Side-chain recognition between a minibinder and an oxidoreductase subunit

The target is the beta subunit of indolepyruvate ferredoxin oxidoreductase from Thermoplasma, or possibly one domain of it: MESLNLLIAGVGGQGIITMGKMLATAADLAGVKVIVSETHGLSQRGGSVAVHVRMGNVYAPLIERGKADYIIGLEASEAVRNLSYAGPNTKFIINKNLIKPVLPKVMPATLDEVFEALKDYQVYHIDAETIAAESGNRKGSNAVLLGYMYSINAFRTLKISVNNFLQAMVSESNKACFRAGIGVNRLTDLTNSH

The starting design is a helical minibinder of 88 residues: MTKKEIFEEAQKELLKMITGEEQEKYLKDMEKFKEYLKEESDESNPPISEEDLVSFEMAFLFFYFKERFDNPDIKEAARRFLKLFLNA

A model of the two together, with the target as the first chain:
């Protein structure tokens, strides 16, 4: 059985822990072993949260350094703060959202700085905040990101289905956001040829 | 109106607002999207329900028209149909 290491990075209040729980429920419904662990950063920005979601043939709660398959930034700069988990094949999923640092002496990042720091990696990006709002659930950016990750086949090797995710999302508003995340990416794939 | 009926009306009305060439491209792109959903997981035991499929179709329609056509009337019509769909 293969393994999948996902690091979800952001700040408190962004639904990072809820995203990890939706992933765990979808994996459980698919019969896939999953371990979810939360860490809180000692970063100078304040409020940093990371969730480790490990699926498949996994035994320890935290991802080893350099061993993330995906790093997902619900807050874009928090993905960069977790570069120690990135290896050469790590894929980044960047929500184009920046949240002002809590601590007053910490300089805010820009999206240009985030993308420059990630220039040597495979990076996907999305404005999940706008998509969630348009889908009727401003708080559903985490579900949009899950749909987007599904659409790039992030879960295919573990055979976690669309139905597993839909069942993991109790509310219709989260399902709408998940569907939107899938629909937006397939649109991009279908438009690139002319 | 059912969600299916709202989707069908939305598709019909939005297609009237674009060229025949653009209509043909949209229909081709929609069929590719539906095939992706059907072929994506051969290990997905139950197929996607018809109700879930129409919800995916509506999401695809909305973002396709909103993002491909820089026309405020198209964007407003797409938003109105999505709002009706979500409230149905």
């Amino acid at each position: 059985m293969e393994s999948l290491n996902l690091l979800i990075a952001g700040v408190g209040g962004q639904g990072i822990i809820t995203m990890g729980k939706m992933l765990a429920t979808a994996a459980d419904l698919a019969g896939v072993k999953v371990i979810v662990s939360e860490t809180h950063g000692l970063s100078q920005r304040g409020g940093s949260v990371a969730v480790h979601v490990r699926m498949g043939n996994v035994y320890a709660p935290l991802i080893e350094r350099g061993k993330a398959d995906y790093i997902i930034g619900l807050e874009a700069s928090e993905a960069v703060r977790n570069l120690s988990y990135a290896g050469p094949n790590t894929k980044f999923i960047i929500n184009k959202n920046l949240i002002k640092p809590v601590l007053p002496k910490v300089m805010p990042a820009t999206l240009d700085e985030v993308f420059e720091a990630l220039k040597d990696y495979q990076v996907y990006h999305i404005d999940a905040e706008t998509i969630a709002a348009e889908s009727g659930n401003r708080k559903g950016s985490n579900a949009v990101l899950l749909g987007y990750m599904y659409s790039i086949n992030a879960f295919r090797t573990l055979k976690i289905s669309v139905n597993n995710f839909l069942q993991a999302m109790v509310s219709e508003s989260n399902k709408a956001c998940f569907r939107a995340g899938i629909g937006v990416n397939r649109l991009t794939d279908l438009t690139n040829s002319h | 109106m059912t969600k299916k009926e709202i989707f069908e009306e939305a598709q019909k009305e939005l297609l009237k607002m674009i060229t025949g060439e653009e209509q043909e491209k949209y229909l081709k792109d929609m069929e590719k999207f539906k095939e992706y959903l059907k072929e994506e997981s051969d290990e997905s035991n139950p197929p996607i329900s018809e109700e879930d499929l129409v919800s995916f179709e509506m999401a695809f329609l909305f973002f396709y028209f909103k993002e491909r056509f820089d026309n405020p009337d198209i964007k407003e019509a797409a938003r109105r149909f999505l709002k009706l769909f979500l409230n149905a």

The site on the target is mostly helical. Ile131, Val162, Ile182, Val184, Leu187 and Leu190 offer nonpolar surface, while Glu134, Arg179 and Arg186 supply charge. The binder meets it mainly with helix 2, which carries Phe33 and Tyr36, and helix 3, which carries Phe56, Phe60 and Phe63.

All structures and changes in binding described here come from computation, not measurement. Each mutant of the binder is made from, and compared with, the best design so far, called the working design.

1. With glutamine in place of Tyr36, the mutant ranks far lower. The tyrosine lies against target Arg186 and hydrogen-bonds to the backbone of target Tyr150. Glutamine can also form hydrogen bonds, but may lack the reach and broad face needed here. The mutant cannot be placed reliably on the target, so its own contacts are unknown.

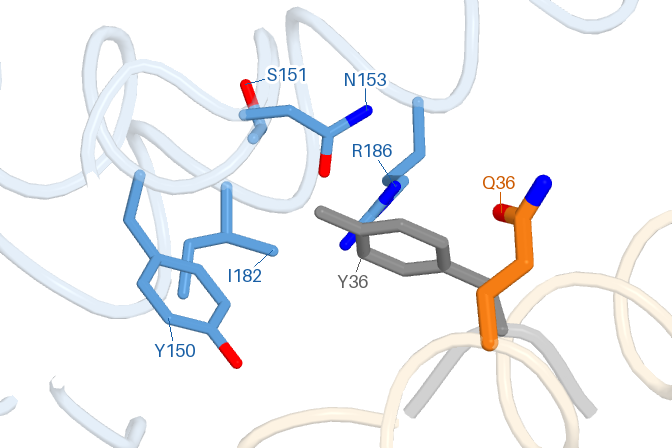
Glutamine (orange) in place of binder Tyr36 (gray), with target residues including Tyr150, Ile182 and Arg186 in blue. Throughout, dashed lines are the polar contacts of just the one model drawn; the description keeps to bonds found in a majority of the models.

2. Valine in place of Phe60 leaves computed binding about the same. The ring touches target Leu187 and Leu190, whereas valine reaches only Leu187, and binder Phe33 loses its contact with target Gly183. A smaller nonpolar group apparently suffices, but it offers no advantage and Phe60 stays.

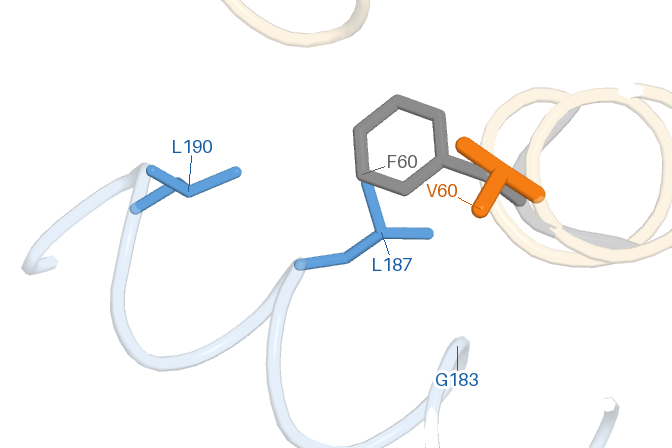
Valine in place of binder Phe60, beside target Gly183, Leu187 and Leu190.

3. Glutamate in place of Tyr36 makes a far poorer predicted binder. No dependable model of the complex emerges. Although a carboxylate could in principle pair with target Arg186, the result suggests that charge is no substitute for a ring resting along that side chain.

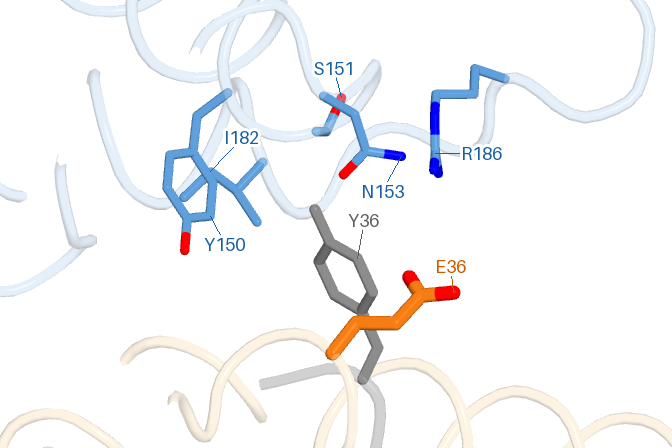
Glutamate in place of binder Tyr36, near target Tyr150, Ile182 and Arg186.

4. With lysine in place of Arg68, predicted affinity increases greatly. From helix 3, either side chain lies against target Leu187 and Thr191, but arginine donates a hydrogen bond to the Leu187 backbone and lysine donates one to Thr191. The compact amine may fit this spot better than the broad guanidinium group, while preserving the charge and the aliphatic stem. This mutant becomes the working design.

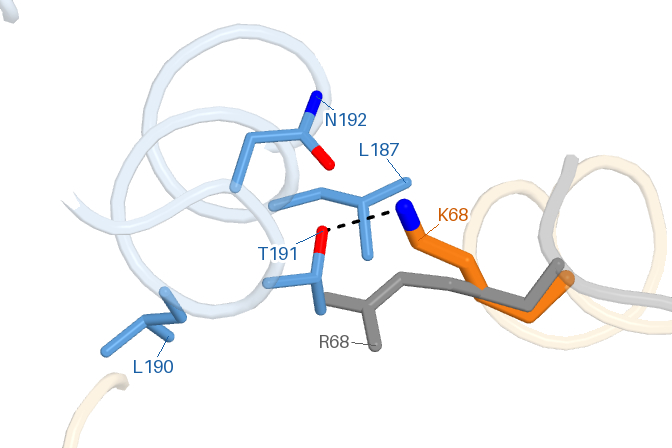
Lysine in place of binder Arg68, with target Leu187, Leu190, Thr191 and Asn192.

5. Glutamate in place of Asp29 sends computed binding sharply down. The aspartate, on helix 2, only grazes target Leu190 and Thr191 in the working design, and glutamate finds no lasting partner. Binder Glu67 and Lys68 both lose their packing against target Leu187, so the longer acid may do its harm indirectly, by disturbing that part of helix 3.

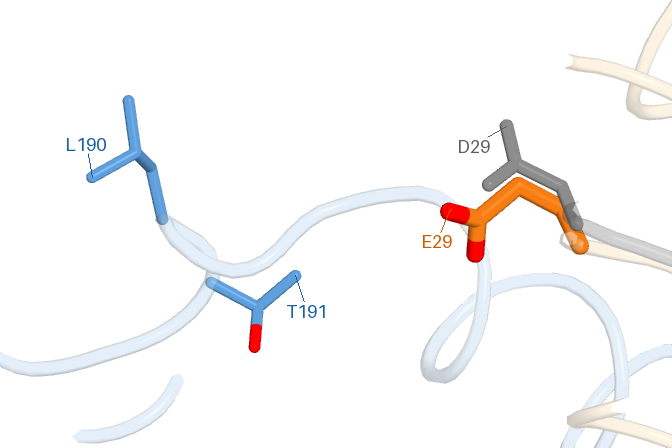
Glutamate in place of binder Asp29, near target Leu190 and Thr191.

6. The mutant with leucine in place of Ala59 ranks lower. Alanine, on helix 3, sits against target Arg179. Leucine meets target Ala180 instead, and binder Phe60 gains contact with target Gly183. The helices may approach too closely here to take a larger side chain comfortably.

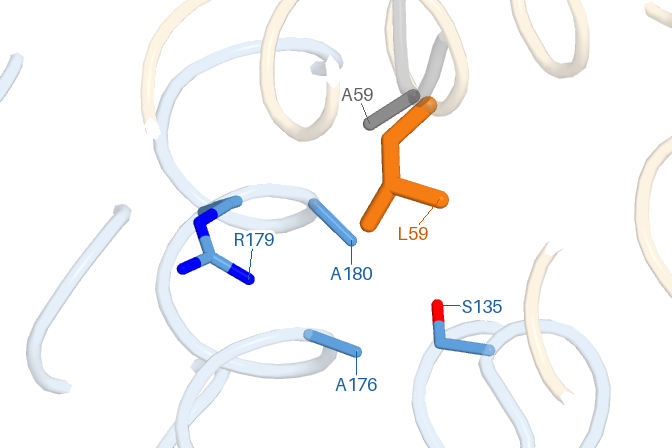
Leucine in place of binder Ala59, facing target Ser135, Ala176, Arg179 and Ala180.

7. Aspartate in place of both Tyr36 and Phe56 gives a large decrease in predicted affinity. In the working design, Tyr36 rests on target Arg186 and Phe56 covers target Val162, Arg179 and Ile182. The mutant has no trustworthy bound arrangement. Short acids would cover little of this surface and be costly to bury, although the effect of losing Phe56 cannot be separated from that of losing Tyr36.

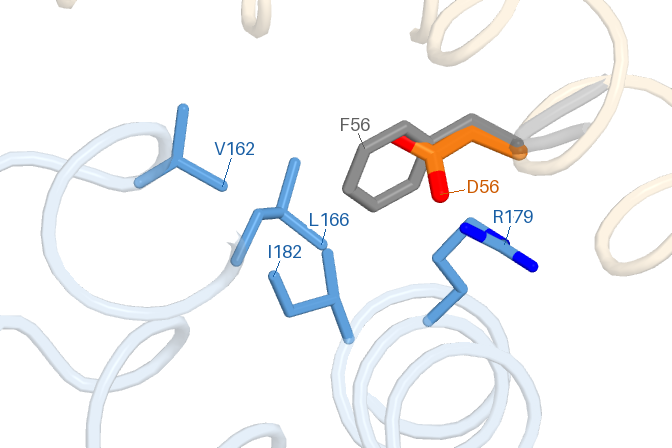
Aspartate in place of binder Phe56, overlaid on the earlier design's pose, with target Val162, Leu166, Arg179 and Ile182.

8. Alanine in place of Arg79, together with tyrosine in place of Leu82, yields a better predicted binder. Both lie on helix 4, where position 79 has no persistent target contact before or after. Leu82 only brushes target Glu134, but tyrosine lies against Glu134 and Ser135 and hydrogen-bonds to the serine. Binder Leu86 also gains packing against target Ser135, while binder Ala59 loosens from target Arg179. The tyrosine's reach and hydroxyl offer a plausible explanation, but neither mutation is tested alone. Both enter the working design.

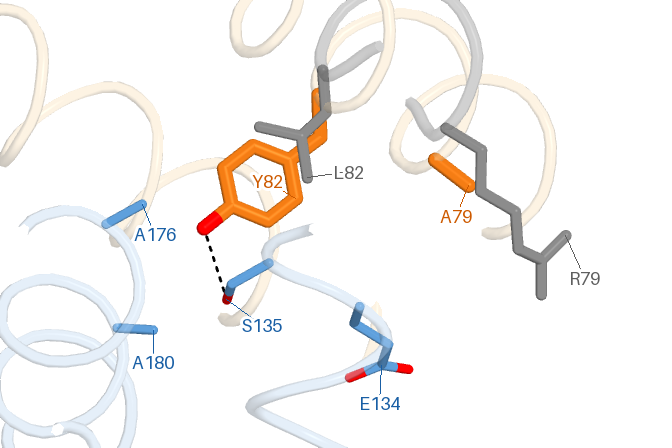
Tyrosine in place of binder Leu82 and alanine in place of binder Arg79, with target Glu134, Ser135, Ala176 and Ala180.

9. With tyrosine in place of Phe63, the ranking hardly moves. The ring keeps its contacts with target Ile131, Ala180 and Val184, and adds packing and a hydrogen bond to target Glu134. That bond may only repay the cost of stripping water from the polar groups. Phe63 is retained.

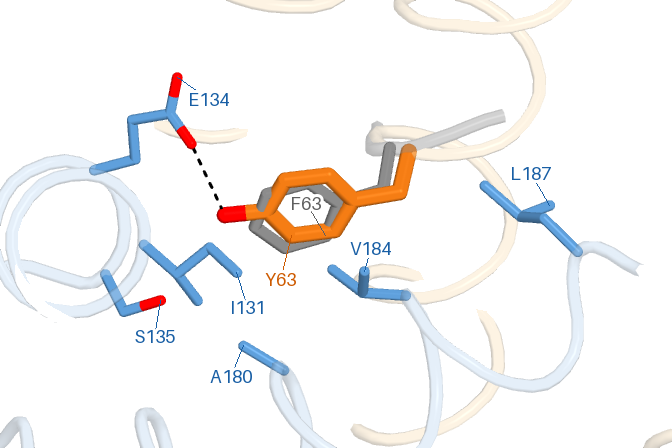
Tyrosine in place of binder Phe63, among target Ile131, Glu134, Ala180 and Val184.

10. Leucine in place of Ala59, now in the design carrying Ala79 and Tyr82, ranks far lower. Alanine just skims target Arg179 and Ala180, whereas leucine presses on both and on Ala176. Binder Phe63 loses target Ile131, and binder Tyr82 loses target Glu134 and trades its hydrogen bond to Ser135 for one to that residue's backbone. The added bulk seems to win local contact at its neighbors' expense.

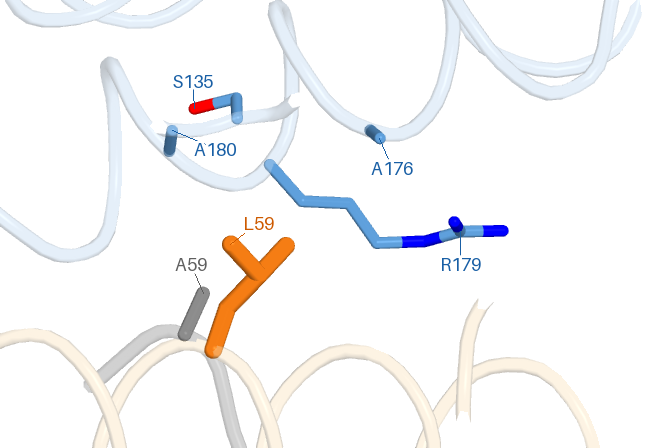
Leucine in place of binder Ala59, with target Ser135, Ala176, Arg179 and Ala180.

11. With threonine in place of Leu86, computed binding goes down. Leucine reaches from helix 4 to rest against target Ser135, which threonine scarcely meets. The shorter, more polar side chain probably leaves this edge of the interface less well covered.

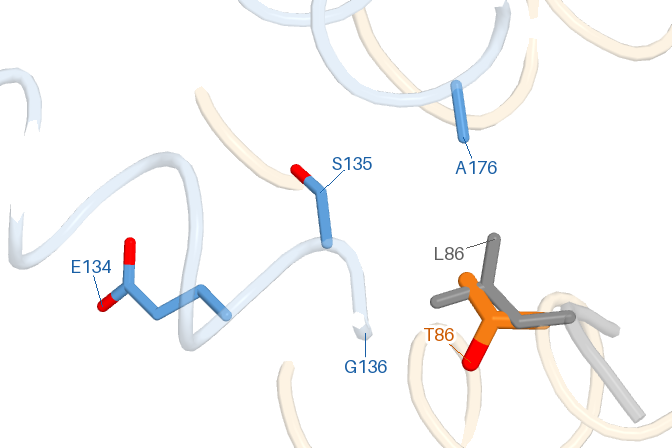
Threonine in place of binder Leu86, near target Glu134, Ser135 and Gly136.

12. Isoleucine in place of Ala59 gives a poorer predicted binder. It turns alanine's faint contacts with target Arg179 and Ala180 into firm ones, but binder Phe33 parts from target Ile182 and binder Tyr82 from target Glu134. As with leucine, the likely fault is too much volume between closely set helices.

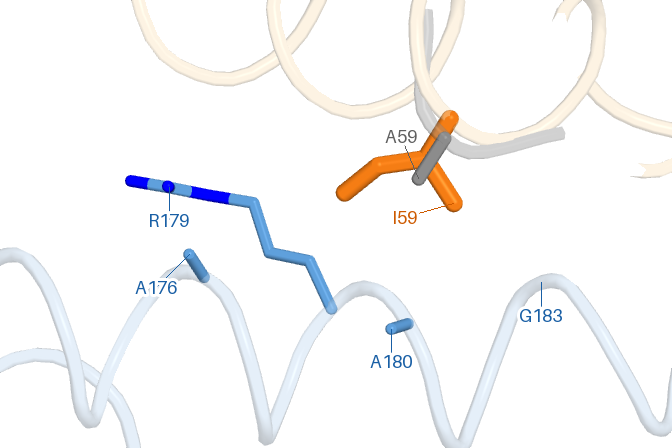
Isoleucine in place of binder Ala59, facing target Ala176, Arg179, Ala180 and Gly183.

13. With leucine in place of Glu43, predicted affinity increases. The glutamate, on helix 2, has no stable partner on the target, while leucine settles against target Arg156, whose long side chain offers packing surface as well as charge. Binder Tyr36 and Phe56 gain contact with target Ile182 and Leu166, respectively, and the backbone of binder Pro47 hydrogen-bonds to target Asn163. In exchange, binder Phe33, Asn45 and Asp52 release target Ile182, Ser161 and Leu166, respectively. The benefit may come from this resettling as well as from the leucine's own contact. Leu43 is carried forward.

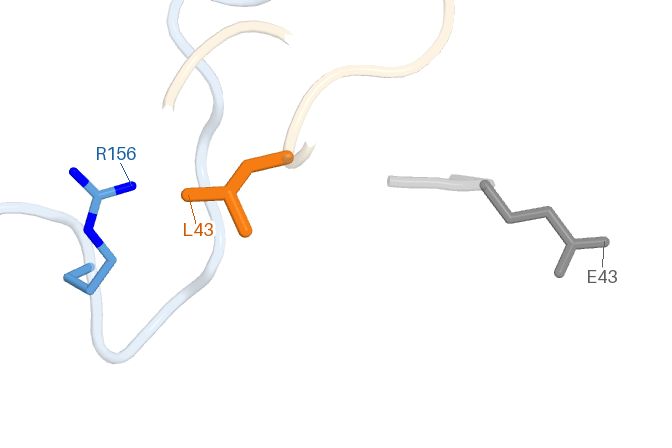
Leucine in place of binder Glu43, beside target Arg156, with the old binder overlaid on the new pose.

14. Asparagine in place of Phe63, combined with tyrosine in place of Lys66, brings computed binding steeply down. Asparagine keeps contact with target Val184 and hydrogen-bonds to the backbone of target Ala180, but the ring's packing against Ile131 and Ala180 is gone. Lys66 forms a salt bridge with target Glu134, which tyrosine hardly touches. Binder Tyr36 and Leu43 also lose contacts, while Phe33 and Ala59 gain some. Lost nonpolar cover and lost charge pairing could both contribute, in unknown shares.

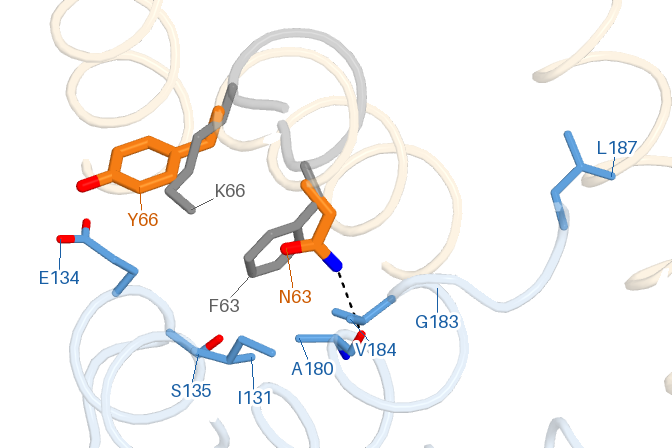
Asparagine in place of binder Phe63 and tyrosine in place of binder Lys66, with target Ile131, Glu134, Ala180 and Val184.

15. Serine in place of Asp29 leaves predicted affinity essentially unchanged. The aspartate's light touch on target Leu190 disappears, binder Phe33 regains target Ile182, and binder Lys68 stops packing against target Leu187. That last loss also occurs with Glu29, so it is unlikely to explain that mutant's fall on its own. Length may matter more here than charge, though the two mutations are made in different backgrounds. Asp29 stays.

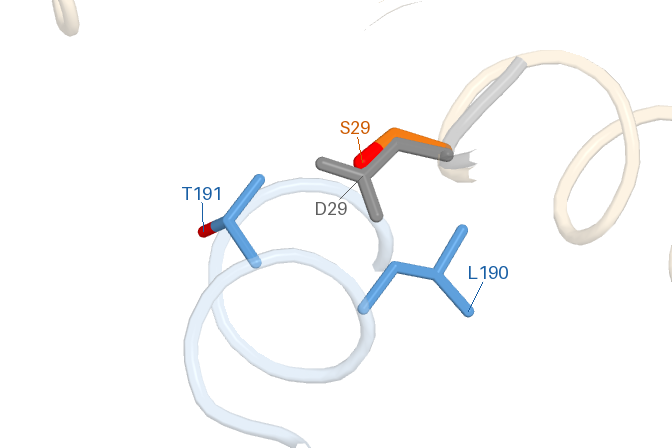
Serine in place of binder Asp29, near target Leu190 and Thr191.

16. A mutant with leucine in place of Phe7 and tyrosine in place of Phe63 ranks about level with the working design. Position 7, on helix 1, has no sustained target contact with either side chain. Tyr63 again preserves the ring's packing and adds a hydrogen bond to target Glu134, without evident benefit. Neither mutation is kept.

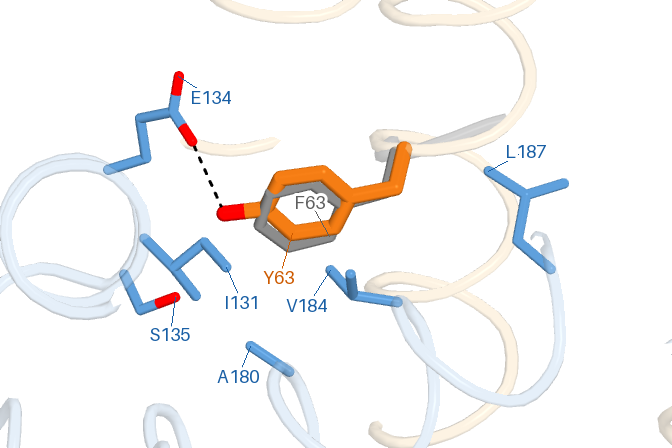
Tyrosine in place of binder Phe63, with target Ile131, Glu134, Ala180 and Val184.

The best design overall is mutant 13, a far better predicted binder than the start, with a confidently modelled interface. It has leucine in place of Glu43, lysine in place of Arg68, alanine in place of Arg79 and tyrosine in place of Leu82.

Its sequence is: MTKKEIFEEAQKELLKMITGEEQEKYLKDMEKFKEYLKEESDLSNPPISEEDLVSFEMAFLFFYFKEKFDNPDIKEAAARFYKLFLNA

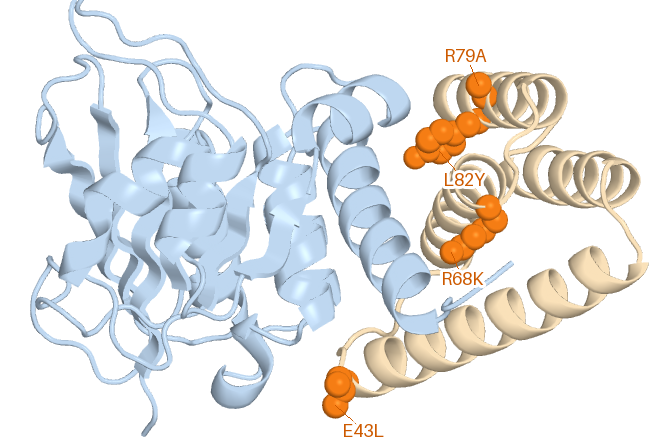
The final complex, with the target in pale blue, the binder in pale orange and the side chains that differ from the start as orange spheres.

Against this target, the predictions favor a binder with an aromatic face: Tyr36 on target Ile182 and Arg186, Phe56 on the patch around target Val162 and Ile182, and phenylalanine or tyrosine at position 63 over target Ile131, Ala180 and Val184. The evidence is most direct for Tyr36, since the other two rings are removed only in double mutants. Binder position 60 accepts the smaller valine.

Around that face, the predictions favor lysine at binder position 68 for target Thr191, leucine at 43 for target Arg156 and leucine at 86 for target Ser135. Tyrosine at 82, tested together with alanine at 79, adds a hydrogen bond to the same serine. Binder Glu40, Asp52 and Lys66 form modelled salt bridges with target Arg156, Arg179 and Glu134, respectively, though none is tested alone.

The predictions disfavor glutamine or an acid at binder position 36, glutamate at 29, threonine at 86 and bulky side chains at 59, where alanine fares best of those tried. An extra contact or hydrogen bond does not by itself raise predicted affinity, and each has to be weighed against what the neighboring side chains give up.